Mutating a minibinder against an actinomycete thioesterase

The target was a thioesterase from Actinomycetes, with the sequence: MTTPLLDTFGAVKRLDIHFDDLDPVGVVHNARYAILLERAISLFWHEHGMSFVDSRPSDPDMVAVVREFAITFLAPIRSTGPIDVHFWLDKLGTSSAVYGFRFLSVDHDTAYAEGRRVMVKIDPQTGQPSPWSEQANAIGSTLLR

The starting minibinder was: SEEKEYQKQLILSQLQQLEGDYEIMIALSEEDYKNGLITKEKLEQEKAEITEKYEKRRQRLLDQLEALQ

Predicted complex (target, then binder):
């Protein structure tokens, strides 16, 4: 043992790279990172009882849009198998959330990619920015760096 | 050396990313104010907090860059 917990922030989700994530030259296609990040973040929220599958028009936290996705590719992912997606919040605003993220090898020695994802909560009736619920703020606060 | 130049370019890229992060965080708080979701006082508090974090991170990166010469 051990992992130094004092240096740990955010959440880490382990995902598998599958054959269909690879392009013809055998590396993960750049467009797949957005999907992989979405899956990792969704797993976190699902574990806290906030799932897209149960979303209804009256659940305001499920209606949010991506305002910006920025990614820097540092090293290619050249094989199938497990990777870690590390993400956190750099800002939890009244109507917005700024995620930071990085894609890592499972030993965390290689950073494959890093960046940010900006979300804006939308009122489904008006299409305008609206506040996160108390539940979303409480859970999201655990991701703050 | 080649390694020093690589690390310098990595730090410069991180400084550029930090600028983008700063700009979007300020803009989001200003939009909350414009949309009537927060008060002017809350806006100024958020901007001060965002700016303080930005300046601390920026200085850390500049120190790393100076160490590489």
């Amino acid at each position: 043992m051990t992992t130094p917990l004092l240096d740990t922030f955010g959440a880490v989700k382990r995902l598998d790279i599958h054959f269909d994530d690879l392009d013809p030259v055998g590396v993960v296609h750049n467009a797949r990172y957005a999907i992989l990040l979405e899956r990792a973040i969704s797993l976190f929220w699902h574990e806290h009882g906030m799932s897209f599958v149960d979303s209804r028009p009256s659940d305001p936290d499920m209606v949010a849009v991506v305002r910006e996705f920025a990614i820097t590719f540092l090293a290619p992912i050249r094989s199938t198998g497990p990777i870690d997606v590390h993400f956190w919040l750099d800002k939890l605003g009244t109507s917005s959330a700024v995620y930071g993220f990085r894609f890592l090898s499972v030993d965390h020695d290689t950073a494959y990619a890093e960046g940010r994802r900006v979300m804006v909560k939308i009122d489904p009736q008006t299409g305008q920015p609206s506040p996160w619920s108390e539940q979303a703020n409480a859970i999201g606060s655990t991701l703050l760096r | 050396s080649e390694e020093k130049e690589y690390q310098k370019q990595l730090i410069l890229s991180q400084l550029q990313q930090l600028e983008g992060d700063y700009e979007i965080m300020i803009a989001l708080s200003e939009e909350d104010y414009k949309n009537g979701l927060i008060t002017k006082e809350k806006l100024e508090q958020e901007k001060a907090e965002i700016t303080e974090k930005y300046e601390k991170r920026r200085q850390r990166l500049l120190d790393q860059l100076e160490a590489l010469q």

All structures and effects on binding described here were computed, not measured.

The first variant changed binder glutamate 3 to arginine, tyrosine 6 to histidine and leucine 10 to valine, all in the first helix and none in steady contact with the target. The mutations were predicted to be tolerated, with no real gain. The new side chains found no lasting partners either, and the starting design remained the incumbent.

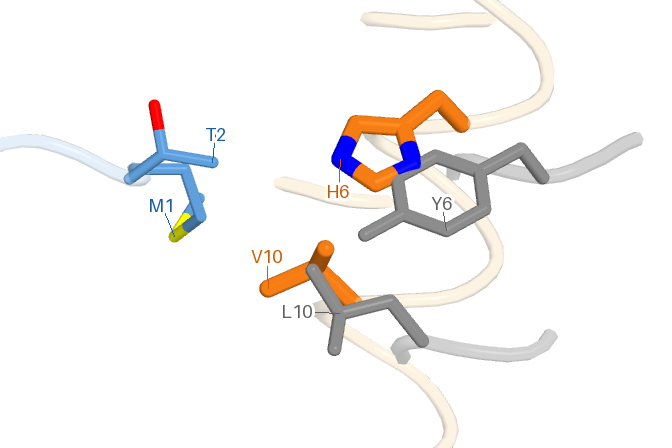
Leucine 10 to valine and tyrosine 6 to histidine with target Met1 and Thr2; old side chains are gray, new ones orange and target residues blue. Each close-up shows one of several predicted models, with close polar atoms joined by dashes; some don't hold up in repeat predictions, and the text doesn't count them.

Next came isoleucine 24 to tryptophan, serine 29 to tyrosine and leucine 37 to histidine. Ile24 had rested against the target's Val118, Ser29 had hydrogen-bonded to its Lys91, and Leu37, in the binder's loop, had leaned on its Pro131. This set was predicted to be very damaging. No reliable binding arrangement emerged, perhaps because the aromatic rings were too large for the spaces available.

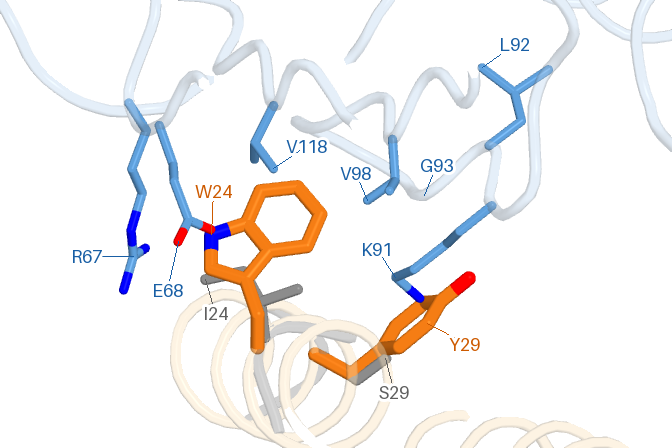
Isoleucine 24 to tryptophan and serine 29 to tyrosine, overlaid on the incumbent's pose near target Val118 and Lys91.

Another variant combined glutamine 17 to histidine, aspartate 32 to alanine and glutamate 46 to methionine. Gln17 had hydrogen-bonded to target Thr72, and Asp32 to target Ser95 and the Thr94 backbone, while Glu46, in the second helix, formed a salt bridge with target Lys91. Binding was predicted to be far worse, and the binder could not be placed with confidence. Alanine and methionine cannot replace the polar bonds of a carboxylate, but no single mutation could be blamed.

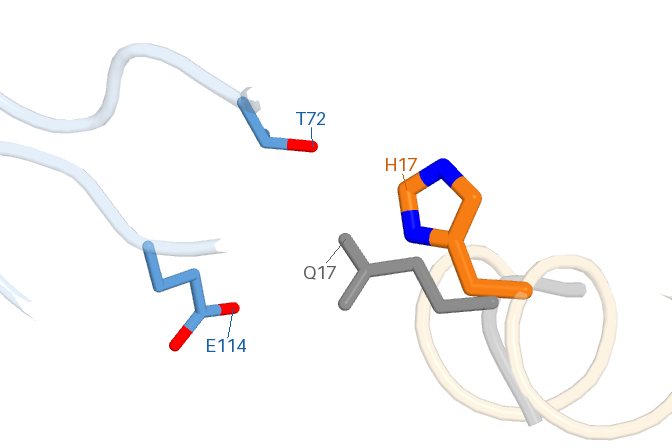
Glutamine 17 to histidine, superimposed on the incumbent's pose beside target Thr72 and Glu114.

Glutamine 9 to arginine, leucine 10 to valine and glutamine 14 to serine altered first-helix residues that had no stable hold on the target. The combination was predicted to be advantageous and became the incumbent. Arg9 hydrogen-bonded to the backbone of target Leu74, Val10 grazed target Leu74 and Glu114, and Ser14 formed hydrogen bonds with that glutamate, including one involving backbone. The binder's unchanged Tyr6 and Ser13 gained hydrogen bonds to the target's Ala111 backbone and Glu114, respectively, although binder Ile38 left target Thr94. Smaller side chains at 10 and 14 may have let this stretch of helix settle closer.

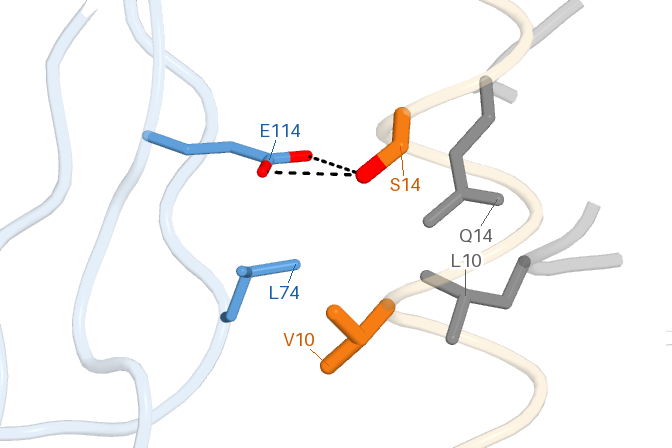
Glutamine 14 to serine and leucine 10 to valine, with target Leu74 and Glu114.

On this new background, tyrosine 6 to arginine was joined by aspartate 21 to glutamate and aspartate 32 to threonine. Tyr6 had bonded to the target's Ala111 backbone and Asp32 to its Ser95; Asp21 paired with its Arg116 while lying near the like-charged Asp90. The variant was predicted to bind much worse. It had no dependable pose, possibly because these polar contacts each require a particular reach and shape.

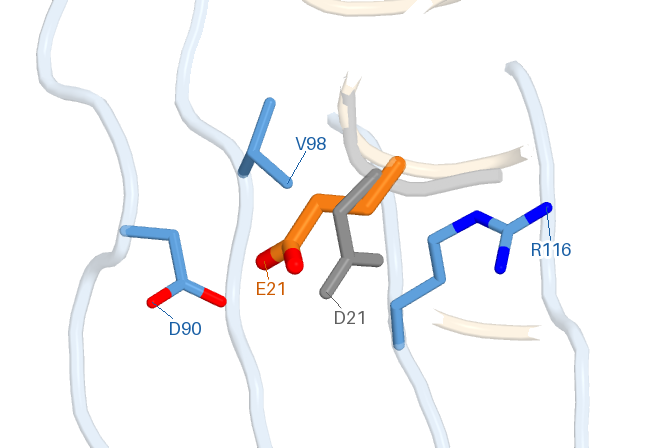
Aspartate 21 to glutamate, with target Asp90, Val98 and Arg116.

The following variant carried glutamine 17 to serine, glutamate 31 to aspartate and asparagine 35 to aspartate. In the incumbent, Gln17 lay against target Gly115 and bonded to its backbone, Glu31 paired with target Arg67, and Asn35 brushed target Pro129. These changes were predicted to be damaging. Asp31 kept the salt bridge and Asp35 the light touch, but Ser17 only skimmed target Arg116, and binder Arg9 lost its bond to target Leu74. Serine was probably too short to cover the strand as glutamine had.

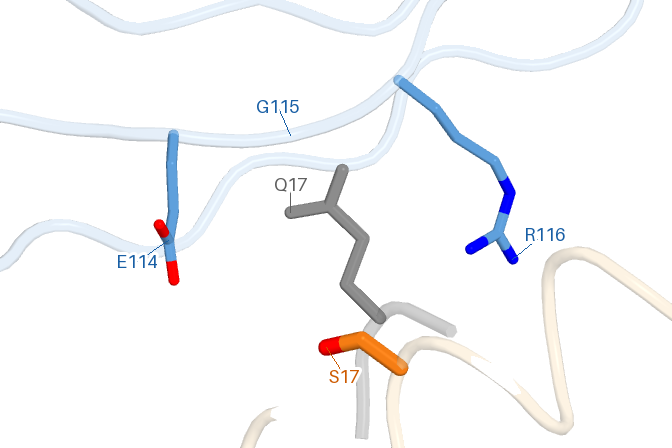
Glutamine 17 to serine, with target Glu114, Gly115 and Arg116.

Valine 10 to glutamine, isoleucine 24 to aspartate and glutamate 31 to threonine were then tried together. Val10 had lightly touched the target's Leu74 and Glu114, Ile24 had covered its Val118, and Glu31 had paired with its Arg67. Much worse binding was predicted. Gln10 and Thr31 found no steady partners, and Asp24 formed a salt bridge with target Arg116 but sat near the negative target Glu68. Despite some new packing elsewhere, the hydrogen bonds from binder Tyr6, Arg9 and Ser13 disappeared. A new ion pair apparently could not make up for these losses.

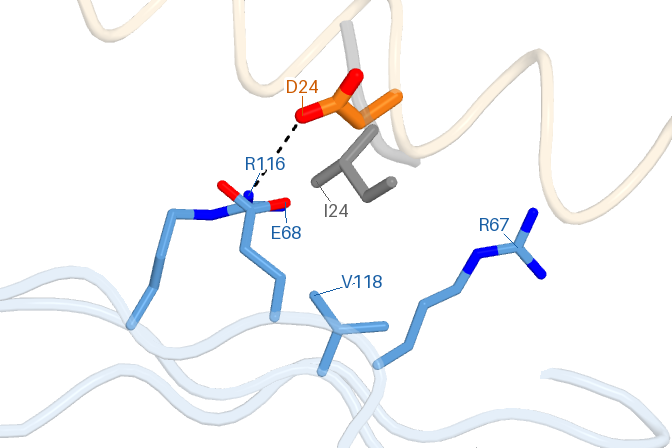
Isoleucine 24 to aspartate, with target Arg67, Glu68, Arg116 and Val118.

Aspartate 21 to glutamate returned, with lysine 53 to glutamate and glutamine 64 to tyrosine in the second helix. Asp21 had paired with target Arg116, Lys53 had just reached target Arg145, and Gln64 had no partner. The variant was predicted to bind worse. Glu21 lost the salt bridge yet stayed near target Asp90, while Glu53 and Tyr64 made no lasting contact. Binder Ile50 and Arg57 gained contacts, but Ser29 and Glu46 lost their bonds to target Lys91, and Leu28 left target Arg67. The longer acid at 21 may have kept the repulsion while giving up the attraction.

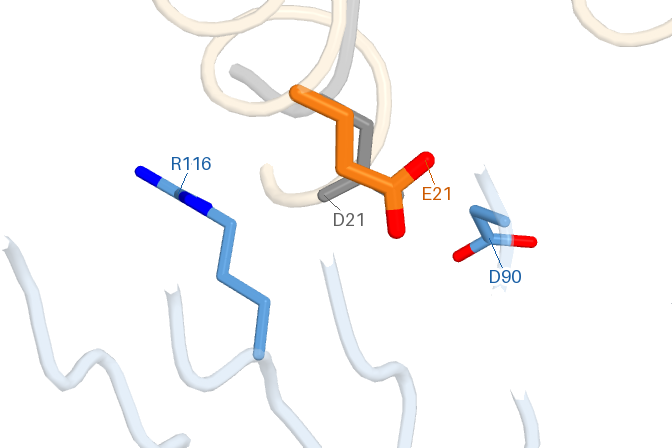
Aspartate 21 to glutamate, with target Asp90 and Arg116.

Serine 13 to glutamine, glycine 20 to lysine and aspartate 32 to glycine followed. Ser13 and Asp32 had hydrogen-bonded to target Glu114 and Ser95, respectively, and Gly20 lay just against target Arg116. The set was predicted to be severely damaging, leaving no trustworthy model of the complex. Glutamine might have crowded the interface, lysine could have repelled the arginine, and glycine both removes a side chain and tends to loosen a helix.

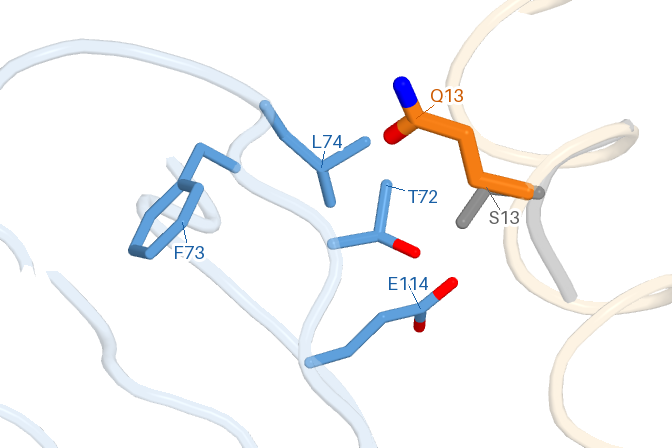
Serine 13 to glutamine, overlaid on the incumbent's pose near target Thr72, Leu74 and Glu114.

The next mutations were isoleucine 24 to tyrosine, glutamate 31 to arginine and glutamate 46 to histidine. Ile24 had contacted target Val118, and the glutamates had formed salt bridges with target Arg67 and Lys91. This variant was predicted to bind far worse. Its placement was uncertain, but removing the acids opposite basic target residues, and reversing one charge outright, was a plausible cause, as was the bulk at 24.

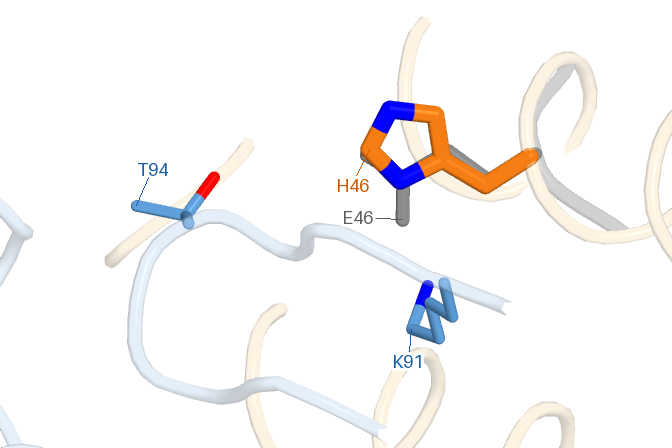
Glutamate 46 to histidine, superimposed on the incumbent's pose beside target Lys91 and Thr94.

Leucine 37 to alanine came with lysine 53 to arginine and glutamine 64 to aspartate. Leu37 had rested on target Pro129 and Pro131, Lys53 had grazed target Arg145, and Gln64 was unengaged. The changes were predicted to be tolerated, and the incumbent stayed. Ala37 settled against target Thr94, Arg53 hydrogen-bonded to the backbone of target Asp90, and binder Arg57 paired with that aspartate; Asp64 remained free. Binder Leu28 lost some packing and Asp32 its bond to target Ser95, so gains and losses seemingly cancelled.

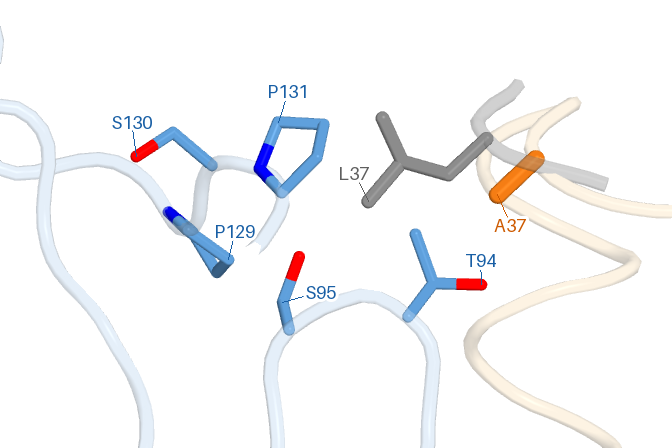
Leucine 37 to alanine, with target Thr94, Ser95, Pro129 and Pro131.

Another variant changed leucine 28 to phenylalanine, serine 29 to alanine and glutamate 46 to methionine. Leu28 had nestled among the target's Arg67, Ser96 and Val118, while Ser29 and Glu46 both held its Lys91. The result was predicted to be highly damaging. No convincing pose was found; the lysine was probably left without its polar partners, and phenylalanine may have fitted the leucine's niche poorly.

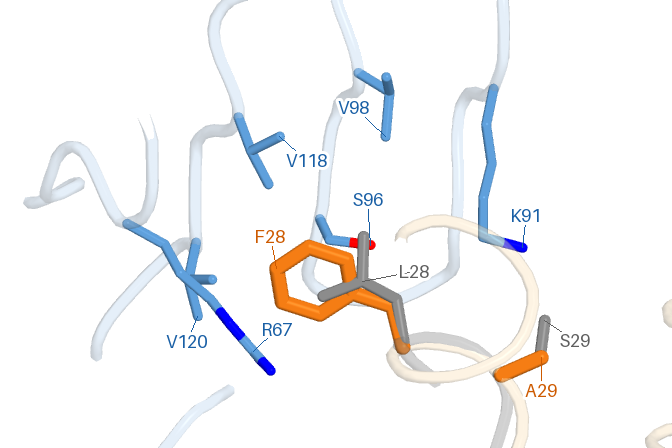
Leucine 28 to phenylalanine and serine 29 to alanine, overlaid on the incumbent's pose near target Arg67, Lys91, Ser96 and Val118.

Glycine 20 to phenylalanine, aspartate 21 to glutamate and asparagine 35 to isoleucine came next. Gly20 and Asp21 had faced target Arg116, the aspartate forming a salt bridge, and Asn35 had skimmed target Pro129. Binding was predicted to be much worse, with no well-defined complex. A ring in place of glycine could have held the helix off the target, compounding the longer acid at 21.

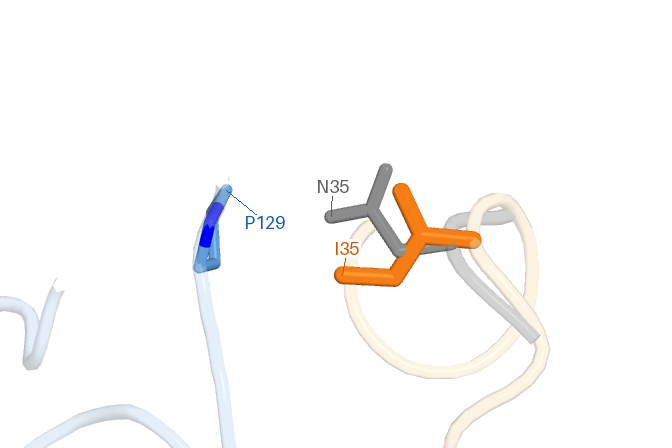
Asparagine 35 to isoleucine, superimposed on the incumbent's pose beside target Pro129.

Glycine 20 to lysine was then combined with glutamate 31 to tyrosine and lysine 53 to arginine. Gly20 and Lys53 had lightly touched target Arg116 and Arg145, and Glu31 had paired with target Arg67. The variant was predicted to bind far worse. Lys20 still only brushed the arginine, Tyr31 lay on target Pro129, and Arg53 again bonded to the target's Asp90 backbone. The salt bridge at 31 was gone, as were the hydrogen bonds from binder Arg9 and Ser14. Since Arg53 had appeared in a tolerated variant, positions 20 and 31 were the likelier causes.

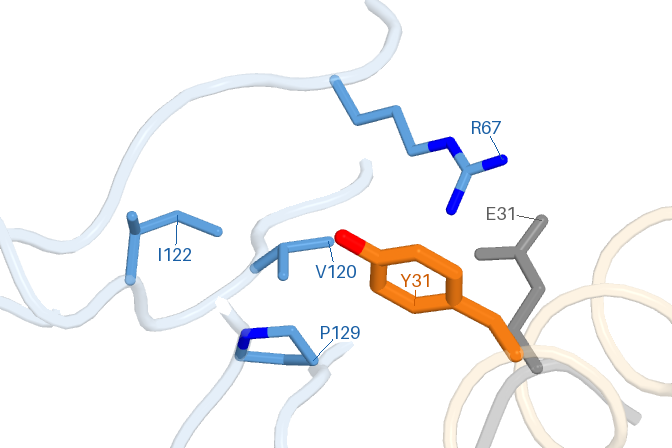
Glutamate 31 to tyrosine, with target Arg67, Val120, Ile122 and Pro129.

Serine 13 to asparagine, serine 29 to tryptophan and aspartate 32 to histidine replaced residues that had hydrogen-bonded to target Glu114, Lys91 and Ser95, respectively. They were predicted to be strongly damaging. The binder found no reliable position, suggesting that these sites suit compact polar groups.

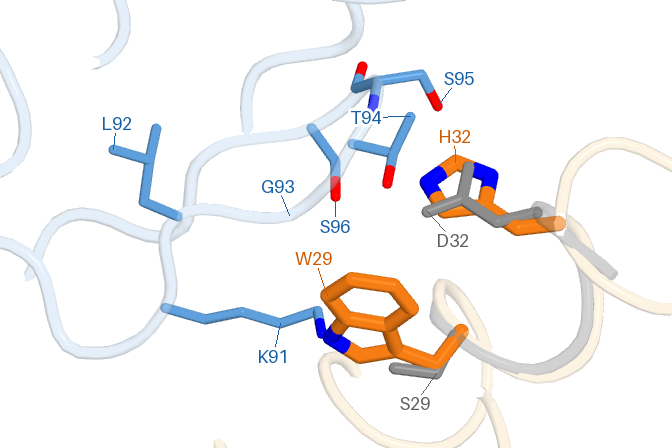
Aspartate 32 to histidine and serine 29 to tryptophan, overlaid on the incumbent's pose along target Lys91 to Ser96.

A further variant carried glutamate 3 to arginine, glutamine 7 to methionine and glutamine 17 to histidine. Glu3 and Gln7 had no steady partners, while Gln17 contacted target Gly115. This combination was predicted to be advantageous and replaced the incumbent. Arg3 formed a salt bridge and a backbone hydrogen bond with target Asp109; Met7 stayed free. His17 spread across the target's Ala70, Ile71, Glu114 and Gly115, with a hydrogen bond to its Thr72 and a backbone one to its Arg116. Arg3 had found no partner in the first variant, so it may have needed the contacts since gained along the helix. His17 had appeared in a much poorer variant, which now looked more likely to have suffered from losing Asp32 and Glu46.

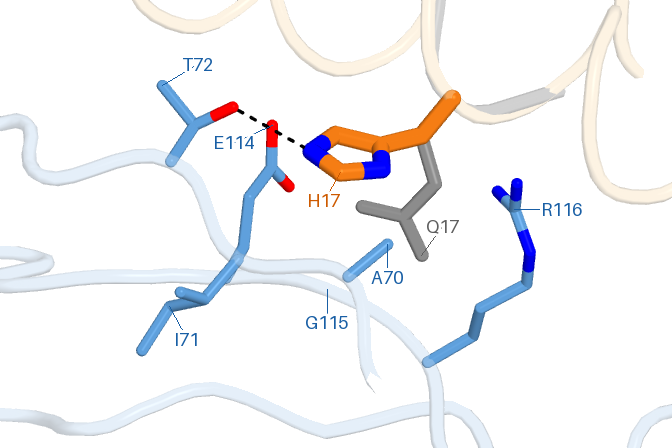
Glutamine 17 to histidine, with target Ala70, Ile71, Thr72, Glu114, Gly115 and Arg116.

This variant was the best overall, predicted to bind far better than the start and with a confidently modelled interface. It carried forward Arg3, Met7, Arg9, Val10, Ser14 and His17, all in the first helix.

Its sequence was: SERKEYMKRVILSSLQHLEGDYEIMIALSEEDYKNGLITKEKLEQEKAEITEKYEKRRQRLLDQLEALQ

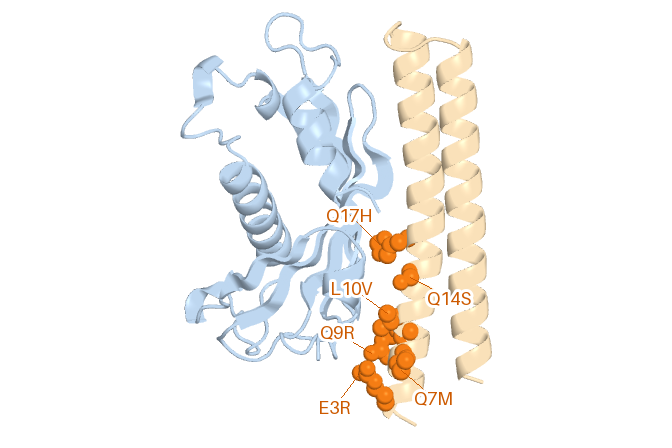
The final complex, with the target pale blue, the binder pale orange and side chains that differ from the start as orange spheres.

Because mutations came in groups, the lessons for single positions remain inferences. The predictions favor a first helix engaged along its length: arginines at 3 and 9 for the target's Asp109 and Leu74 backbone, tyrosine at 6 by its Leu74 and Ala111, compact valine at 10, serines at 13 and 14 for its Glu114, and histidine at 17 across the strands around its Thr72 and Gly115. Further along, they favor glycine at 20 and aliphatic side chains at 24, 25 and 28 over the target's Val98 and Val118. Binder Asp21, Glu31 and Glu46 supply acids for target Arg116, Arg67 and Lys91, with Ser29 also holding that lysine and Asp32 meeting target Ser95. The predictions disfavor aromatic bulk at 20, 24, 28 and 29, charge at 24, a longer acid at 21, and giving up the acids at 31, 32 or 46.